The target is ferredoxin:thioredoxin reductase from Spirochaetaceae, an iron-sulfur enzyme that passes electrons from ferredoxin to thioredoxin.

Target sequence: MKQRTVEETQHFIDKAARHYGWVPVGDAQFRQRIAQGLTDNVNRYGYYLCPCRDGEGLRQEDRDIICPCTYAAPDIADYGQCFCGLFLSPEKSREGGDVSQIPERRPLER

The binder is a nanobody, numbered sequentially and not by an antibody scheme.

Starting sequence: EVQLVESGGGLVQAGGSLRLSCVASGINISENTMAWYRQPPGNERDWVATIFSRREMYADSVKGRFTVSRDNAKNTLYLQMNSLEPEDTATYYCWDQDNFIWGQGTLVTVSS

Co-folded model of the target and the binder:
């Protein structure tokens, strides 16, 4: 199988943000680090498993944390950013776009 | 052809109710993360509600008034909207997160 590149993942990030009306985080080094984690995961597991969480490595078990994850929309609504800090609301981006640690919305039991 | 088709929008008085439907064809939505978004005139799309498995999540502005659900036999996502306010006026979009597909939208206008 052809390996996905980090550059292809960066394009995926831009496309996903456009679809949701979100803005990717502006810190290029941070964005590159998250993009590399996503790239490693898609090449390992076959899907963009969230690099900030521990997945099972099984697509059906991990469906809720395939990027952009099921929790991104509510987290962006509540905090202006998703859990990994990769995607921001337009408002948060305009306010400087600084990301922080936010509470985990994913339940311990699924 | 894969598509999502919303319906049920229209003009309603404040305090009224509407039920939106989103019929999926070419894909099965029963196991997918499905969502409703809305775009008020001249504004960006805002998240409204998400359904995943047996779990429902809502934006604070609609909690207690809106209910997302799906009928897997009909491959259809619903949004029940009660106690509508003029601020709910928007084009409402169905979103399939697993397949990255938007519907065409259905306009809801709430008059005072």
């Amino acid at each position: 199988m052809k390996q996905r590149t980090v550059e292809e993942t960066q394009h995926f990030i831009d496309k996903a943000a456009r679809h949701y009306g979100w803005v990717p985080v502006g810190d290029a080094q941070f964005r590159q680090r998250i993009a590399q984690g996503l790239t490693d995961n898609v090449n390992r597991y076959g899907y963009y498993l969230c690099p900030c969480r521990d997945g099972e490595g099984l697509r059906q078990e991990d469906r809720d944390i395939i990027c952009p994850c099921t929790y991104a929309a509510p987290d962006i609504a509540d905090y202006g950013q998703c859990f990994c800090g990769l995607f921001l609301s337009p408002e948060k981006s305009r306010e400087g776009g600084d990301v922080s640690q936010i509470p985990e919305r994913r339940p311990l039991e699924r | 052809e894969v598509q999502l088709v919303e319906s049920g929008g229209g003009l309603v008085q404040a305090g009224g109710s509407l039920r939106l439907s989103c019929v999926a064809s070419g894909i099965n939505i029963s196991e997918n993360t499905m969502a409703w978004y809305r775009q008020p005139p001249g504004n960006e799309r805002d998240w409204v509600a998400t359904i995943f498995s047996r779990r429902e999540m809502y934006a604070d502005s609609v909690k207690g008034r809106f209910t997302v659900s799906r009928d897997n036999a009909k491959n259809t996502l619903y949004l029940q909207m009660n106690s509508l306010e003029p601020e709910d006026t928007a084009t409402y979009y169905c979103w399939d997160q697993d397949n990255f597909i938007w519907g065409q939208g259905t306009l809801v206008t709430v008059s005072s």

The site on the target combines helical residues (A16, H19, Y20, Q60, R63, Y71, A73, P74, A77, D78) with loop residues (D64, P68, C69, T70, R105, P107). All structures and outcomes here come from computation, with no experimental measurement. Each variant is compared with its parent, the best design so far. The starting nanobody has no reliably predicted binding pose.

## Variant 1: N28I and E56P

With N28I in CDR1 and E56P in CDR2, the design comes out ahead in the prediction and becomes the parent. A pose now emerges, yet neither new residue holds a steady contact with the target. The effect may be indirect, perhaps through loop shape, and cannot be assigned to either mutation alone.

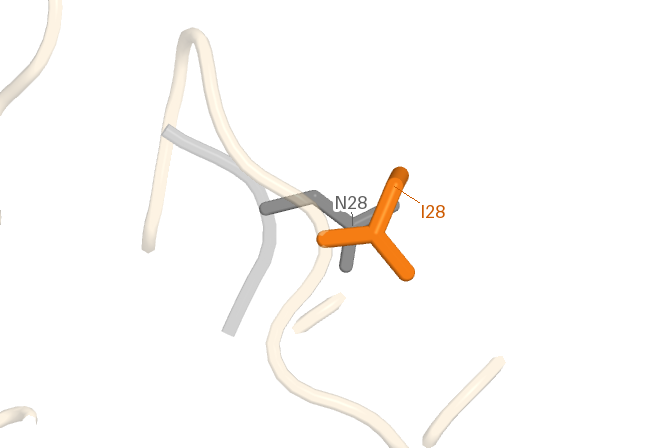
N28I, with no target residue near enough to draw; close-ups show old side chains in gray, new ones in orange and target residues in blue. Here and below, any dashes link polar atoms that lie close in one sampled model; the discussion ignores those that don't recur across predictions.

## Variant 2: F100D

F100D in CDR3 ranks about the same, and the parent stays. The phenylalanine packs against target A16 and P68, whereas aspartate lies against H19 and Y20 and hydrogen-bonds to both. Binder R55 gains a salt bridge to target D64 and a hydrogen bond to Y71, while binder Y37 and W95 lose contacts with target Y20. The gains and losses seem to cancel.

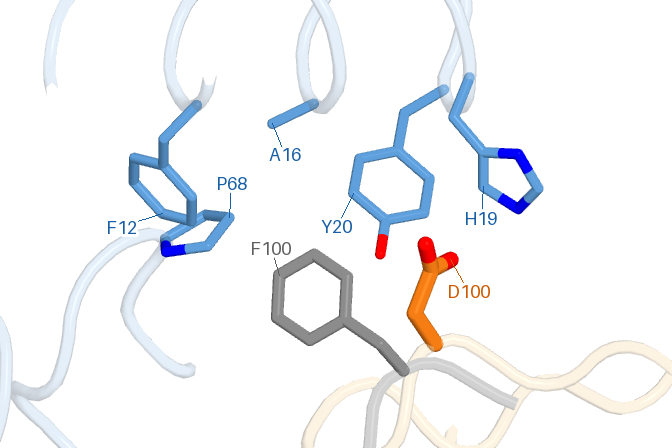
F100D with target F12, A16, H19, Y20 and P68.

## Variant 3: T33V and F100P

Pairing T33V in CDR1 with F100P puts the design far behind, with no dependable pose. Binder T33 packs against target T70 and hydrogen-bonds to it; valine has a similar shape but no hydroxyl. Proline removes the aromatic ring at 100 and constrains the backbone. Either change could be responsible.

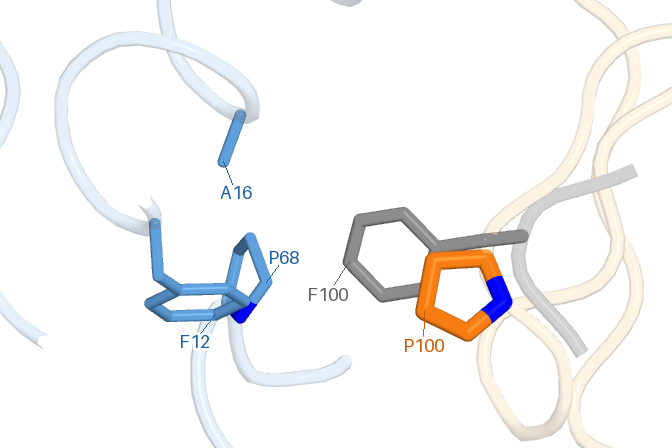
F100P with target F12, A16 and P68.

## Variant 4: Q97H

Q97H in CDR3 ranks better and is carried forward. Glutamine hydrogen-bonds to the target backbone at P68 and C69. Histidine keeps the bond to P68, adds one to Y20 and packs against P68 and C69, although binder E31 loses a hydrogen bond to target Q60. A flat ring with polar nitrogens probably suits this spot because it can pack and hydrogen-bond at once.

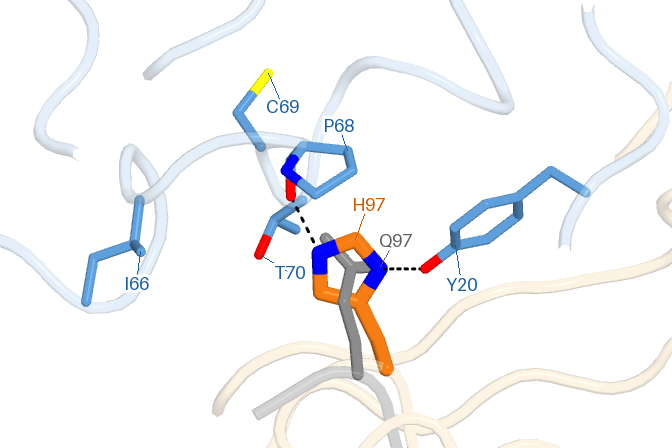
Q97H with target Y20, I66, P68, C69 and T70.

## Variant 5: F52M

The CDR2 mutation F52M ranks far worse, and the pose becomes uncertain. In the parent, F52 rests against target D64 and T70. Methionine is also hydrophobic, but its flexible chain may be a poor substitute for a broad, rigid ring.

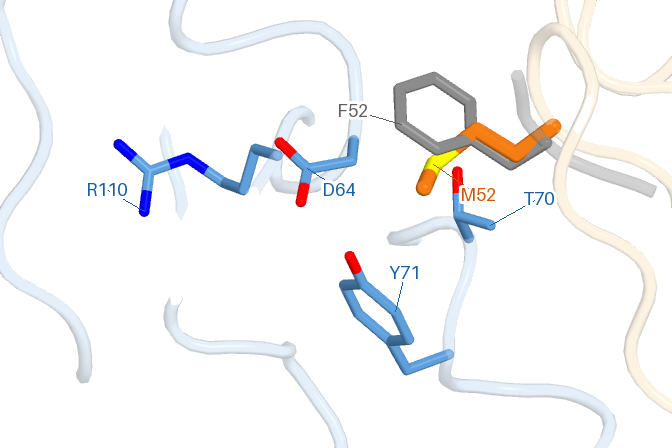
F52M with target D64, T70, Y71 and R110.

## Variant 6: F52N and H97N

Combining F52N with H97N leaves the variant far behind and without a credible pose. Asparagine can hydrogen-bond, but it offers less surface than either the ring against target D64 and T70 or the ring against P68 and C69. The cost cannot be divided between the two.

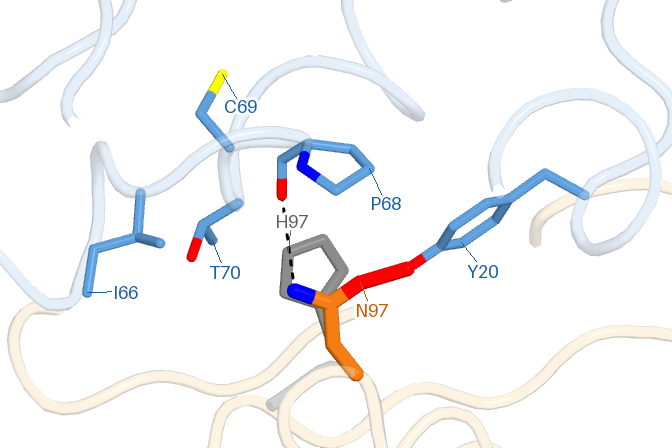
H97N with target Y20, I66, P68, C69 and T70.

## Variant 7: N32Y and M57R

N32Y in CDR1 with M57R in CDR2 ranks far worse, and no pose is predicted with confidence. Binder N32 hydrogen-bonds to target R63, and M57 packs against Y71 and P74. Tyrosine may be too bulky for the first role, or arginine too polar for the second.

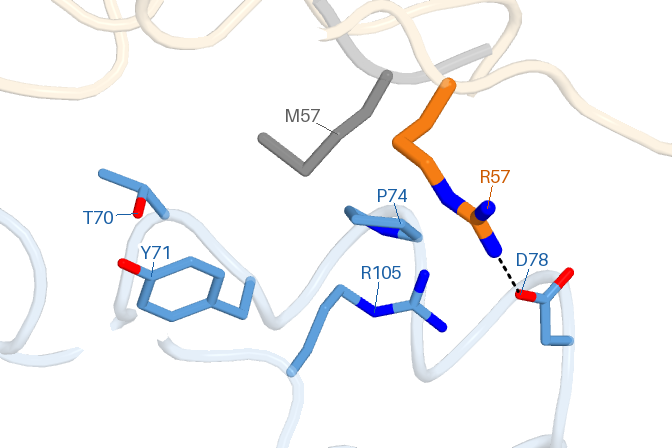
M57R with target T70, Y71, P74, D78 and R105.

## Variant 8: T50V

T50V in CDR2 comes out behind in the prediction. Threonine only grazes target T70, while valine packs against P74. Binder M57 gains contact with target R105 and F100 with Y20, but binder Y37 loses its packing on Y20. The added packing brings no benefit, and the contacts do not show why.

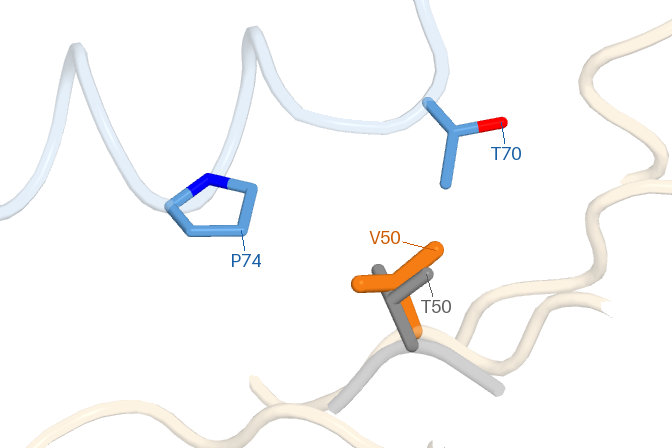
T50V with target T70 and P74.

## Variant 9: E31S

The design ranks worse with E31S in CDR1. Both residues hydrogen-bond to target R63 through their backbone, so the contacts leave the result unexplained. One possibility is that glutamate's negative charge helps near this arginine.

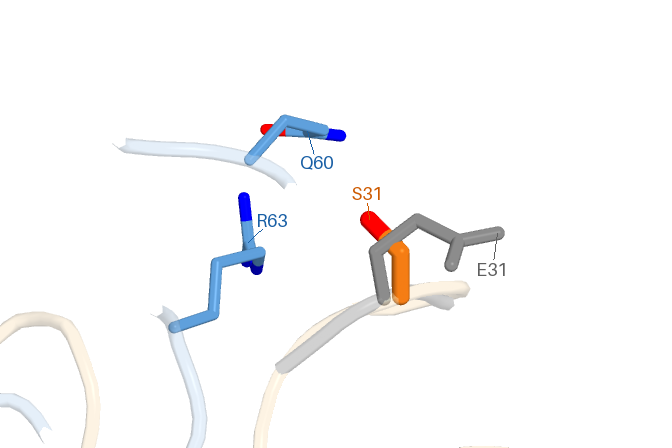
E31S with target Q60 and R63.

## Variant 10: N32K and H97R

Together, N32K and H97R fall far behind, leaving no reliable pose. Lysine puts a positive charge where asparagine bonded to target R63, which could repel it. Arginine replaces the compact ring between target Y20 and P68 with a long, charged chain. Either could disrupt the fit.

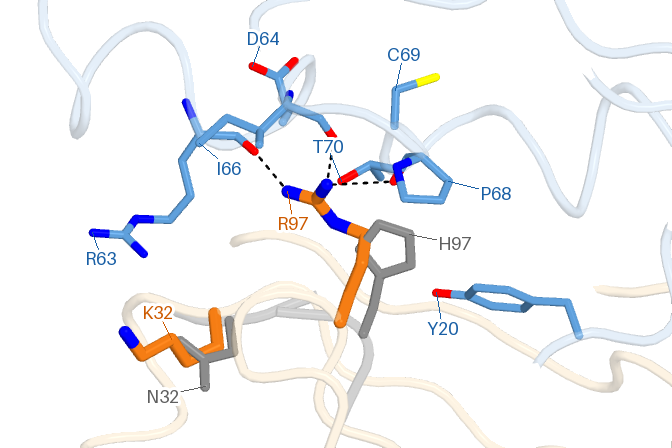
H97R and N32K with target Y20, R63, D64, I66, P68, C69 and T70.

## Variant 11: F52L and M57W

F52L with M57W ranks worse. Leucine keeps the contact with target T70 but loses D64, while tryptophan retains Y71 and P74 and also reaches R105. Elsewhere, binder W102 gains packing and a hydrogen bond with target H19, but H97 loses its bond to Y20 and F100 leaves A16 and P68. The changes in CDR2 appear to shift how CDR3 sits.

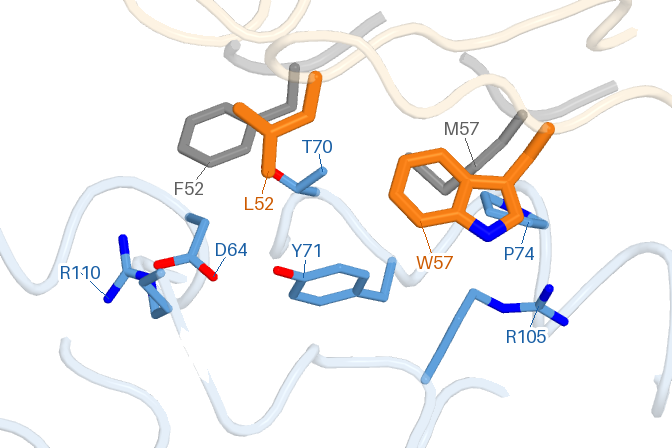
M57W and F52L with target D64, T70, Y71, P74, R105 and R110.

## Variant 12: T33R and F100N

The prediction places T33R with F100N far behind, without a trustworthy pose. Arginine may not fit where threonine meets target T70, and asparagine gives up the ring that now packs against A16, H19 and P68. The earlier tolerance of aspartate at 100 casts suspicion on T33R, though it is not tested alone.

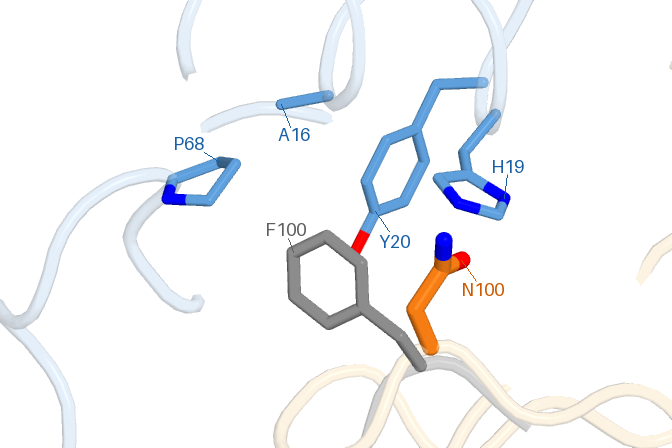
F100N, with the variant laid onto the parent's pose, beside target A16, H19, Y20 and P68.

## Variant 13: R55L

R55L in CDR2 comes out ahead and becomes the parent. Arginine and leucine both pack against target P107, so the contacts alone do not explain the gain. Leucine plausibly matches the nonpolar proline ring better, without bringing along a charge that has no steady partner in the parent.

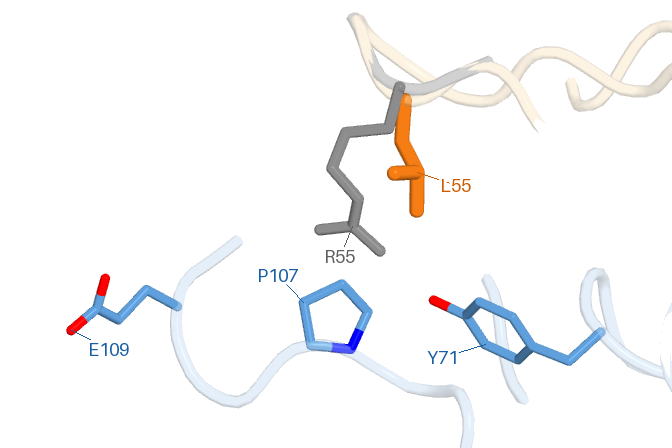
R55L with target Y71, P107 and E109.

## Variant 14: H97V

H97V ranks far worse and loses the well-defined pose. A valine side chain cannot reproduce histidine's hydrogen bonds to target Y20 and the P68 backbone. Since glutamine also supports a pose, hydrogen bonding with sufficient reach seems to matter here.

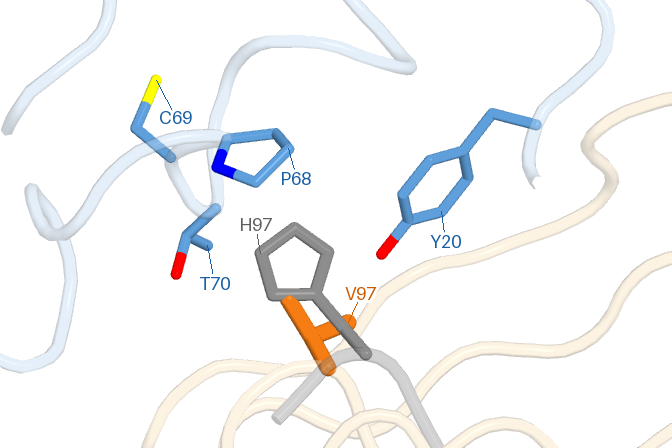
H97V with target Y20, P68, C69 and T70.

## Variant 15: F52L

On its own, F52L comes out far behind, with no convincing pose. As with methionine, an aliphatic chain apparently cannot replace the ring against target D64 and T70. Leucine did keep a pose in variant 11, but that design had W57 and R55, so the size of the penalty may depend on its neighbors.

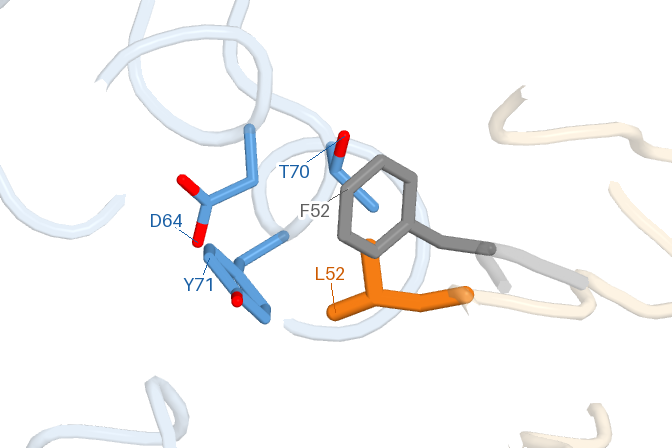
F52L with target D64, T70 and Y71.

## Variant 16: E31D and L55Q

The pair E31D and L55Q ranks far worse. Aspartate preserves the backbone hydrogen bond to target R63, but glutamine only brushes P107, and binder M57 loses its packing against Y71. A loosened hydrophobic patch is a plausible cause, though the shorter side chain at 31 may contribute.

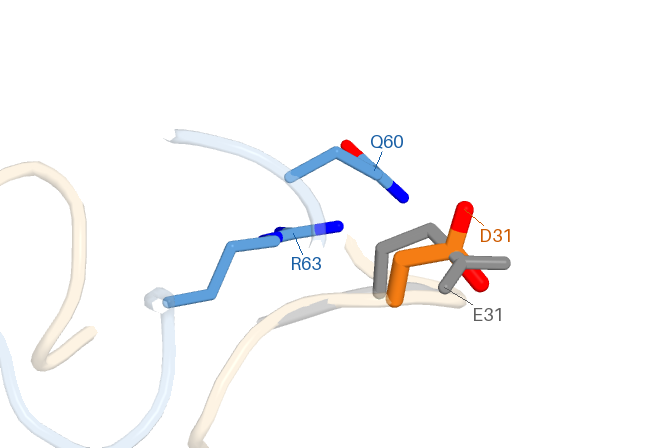
E31D with target Q60 and R63.

## The final design and its interface

The best design is variant 13, carrying N28I, R55L, E56P and Q97H. It ranks far better than the start, and its predicted interface is moderately confident.

Final sequence: EVQLVESGGGLVQAGGSLRLSCVASGIIISENTMAWYRQPPGNERDWVATIFSRLPMYADSVKGRFTVSRDNAKNTLYLQMNSLEPEDTATYYCWDHDNFIWGQGTLVTVSS

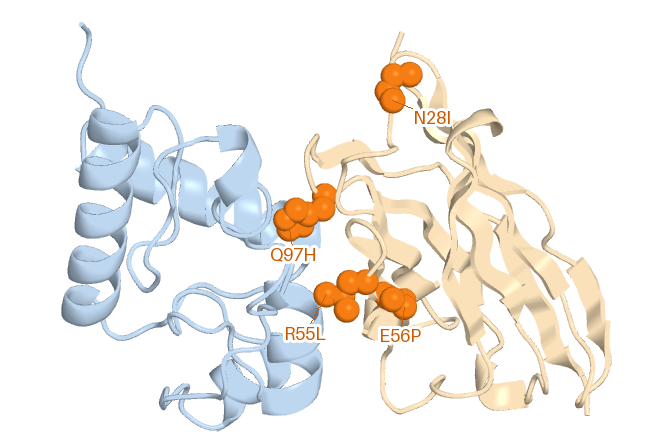
The final complex, with the target pale blue, the binder pale orange and side chains that differ from the start as orange spheres.

The predictions favor a binder with phenylalanine at 52 against target D64 and T70, and histidine at 97 bonding to Y20 and the P68 backbone. Nonpolar side chains cover the nearby surface: L55 on target P107, M57 on Y71 and P74, and framework W47 on A73, P74 and A77. Binder W95 packs against target H19 and Y20 and hydrogen-bonds to the latter. F100 covers A16, H19 and P68, although aspartate does about as well in an earlier parent.

On the polar side, target R63 is held by binder N32, the E31 backbone and a salt bridge from D98, while T33 hydrogen-bonds to target T70. Small polar residues look safest at 32 and 33, though these change only alongside other mutations. Binder D60 lies near the like-charged target D78, an untested possible weakness.

The predictions favor keeping I28 and P56 as a pair, along with E31 and T50. They argue against removing the ring at 52, putting valine at 97, or returning to arginine at 55, and they do not reward extra packing for its own sake.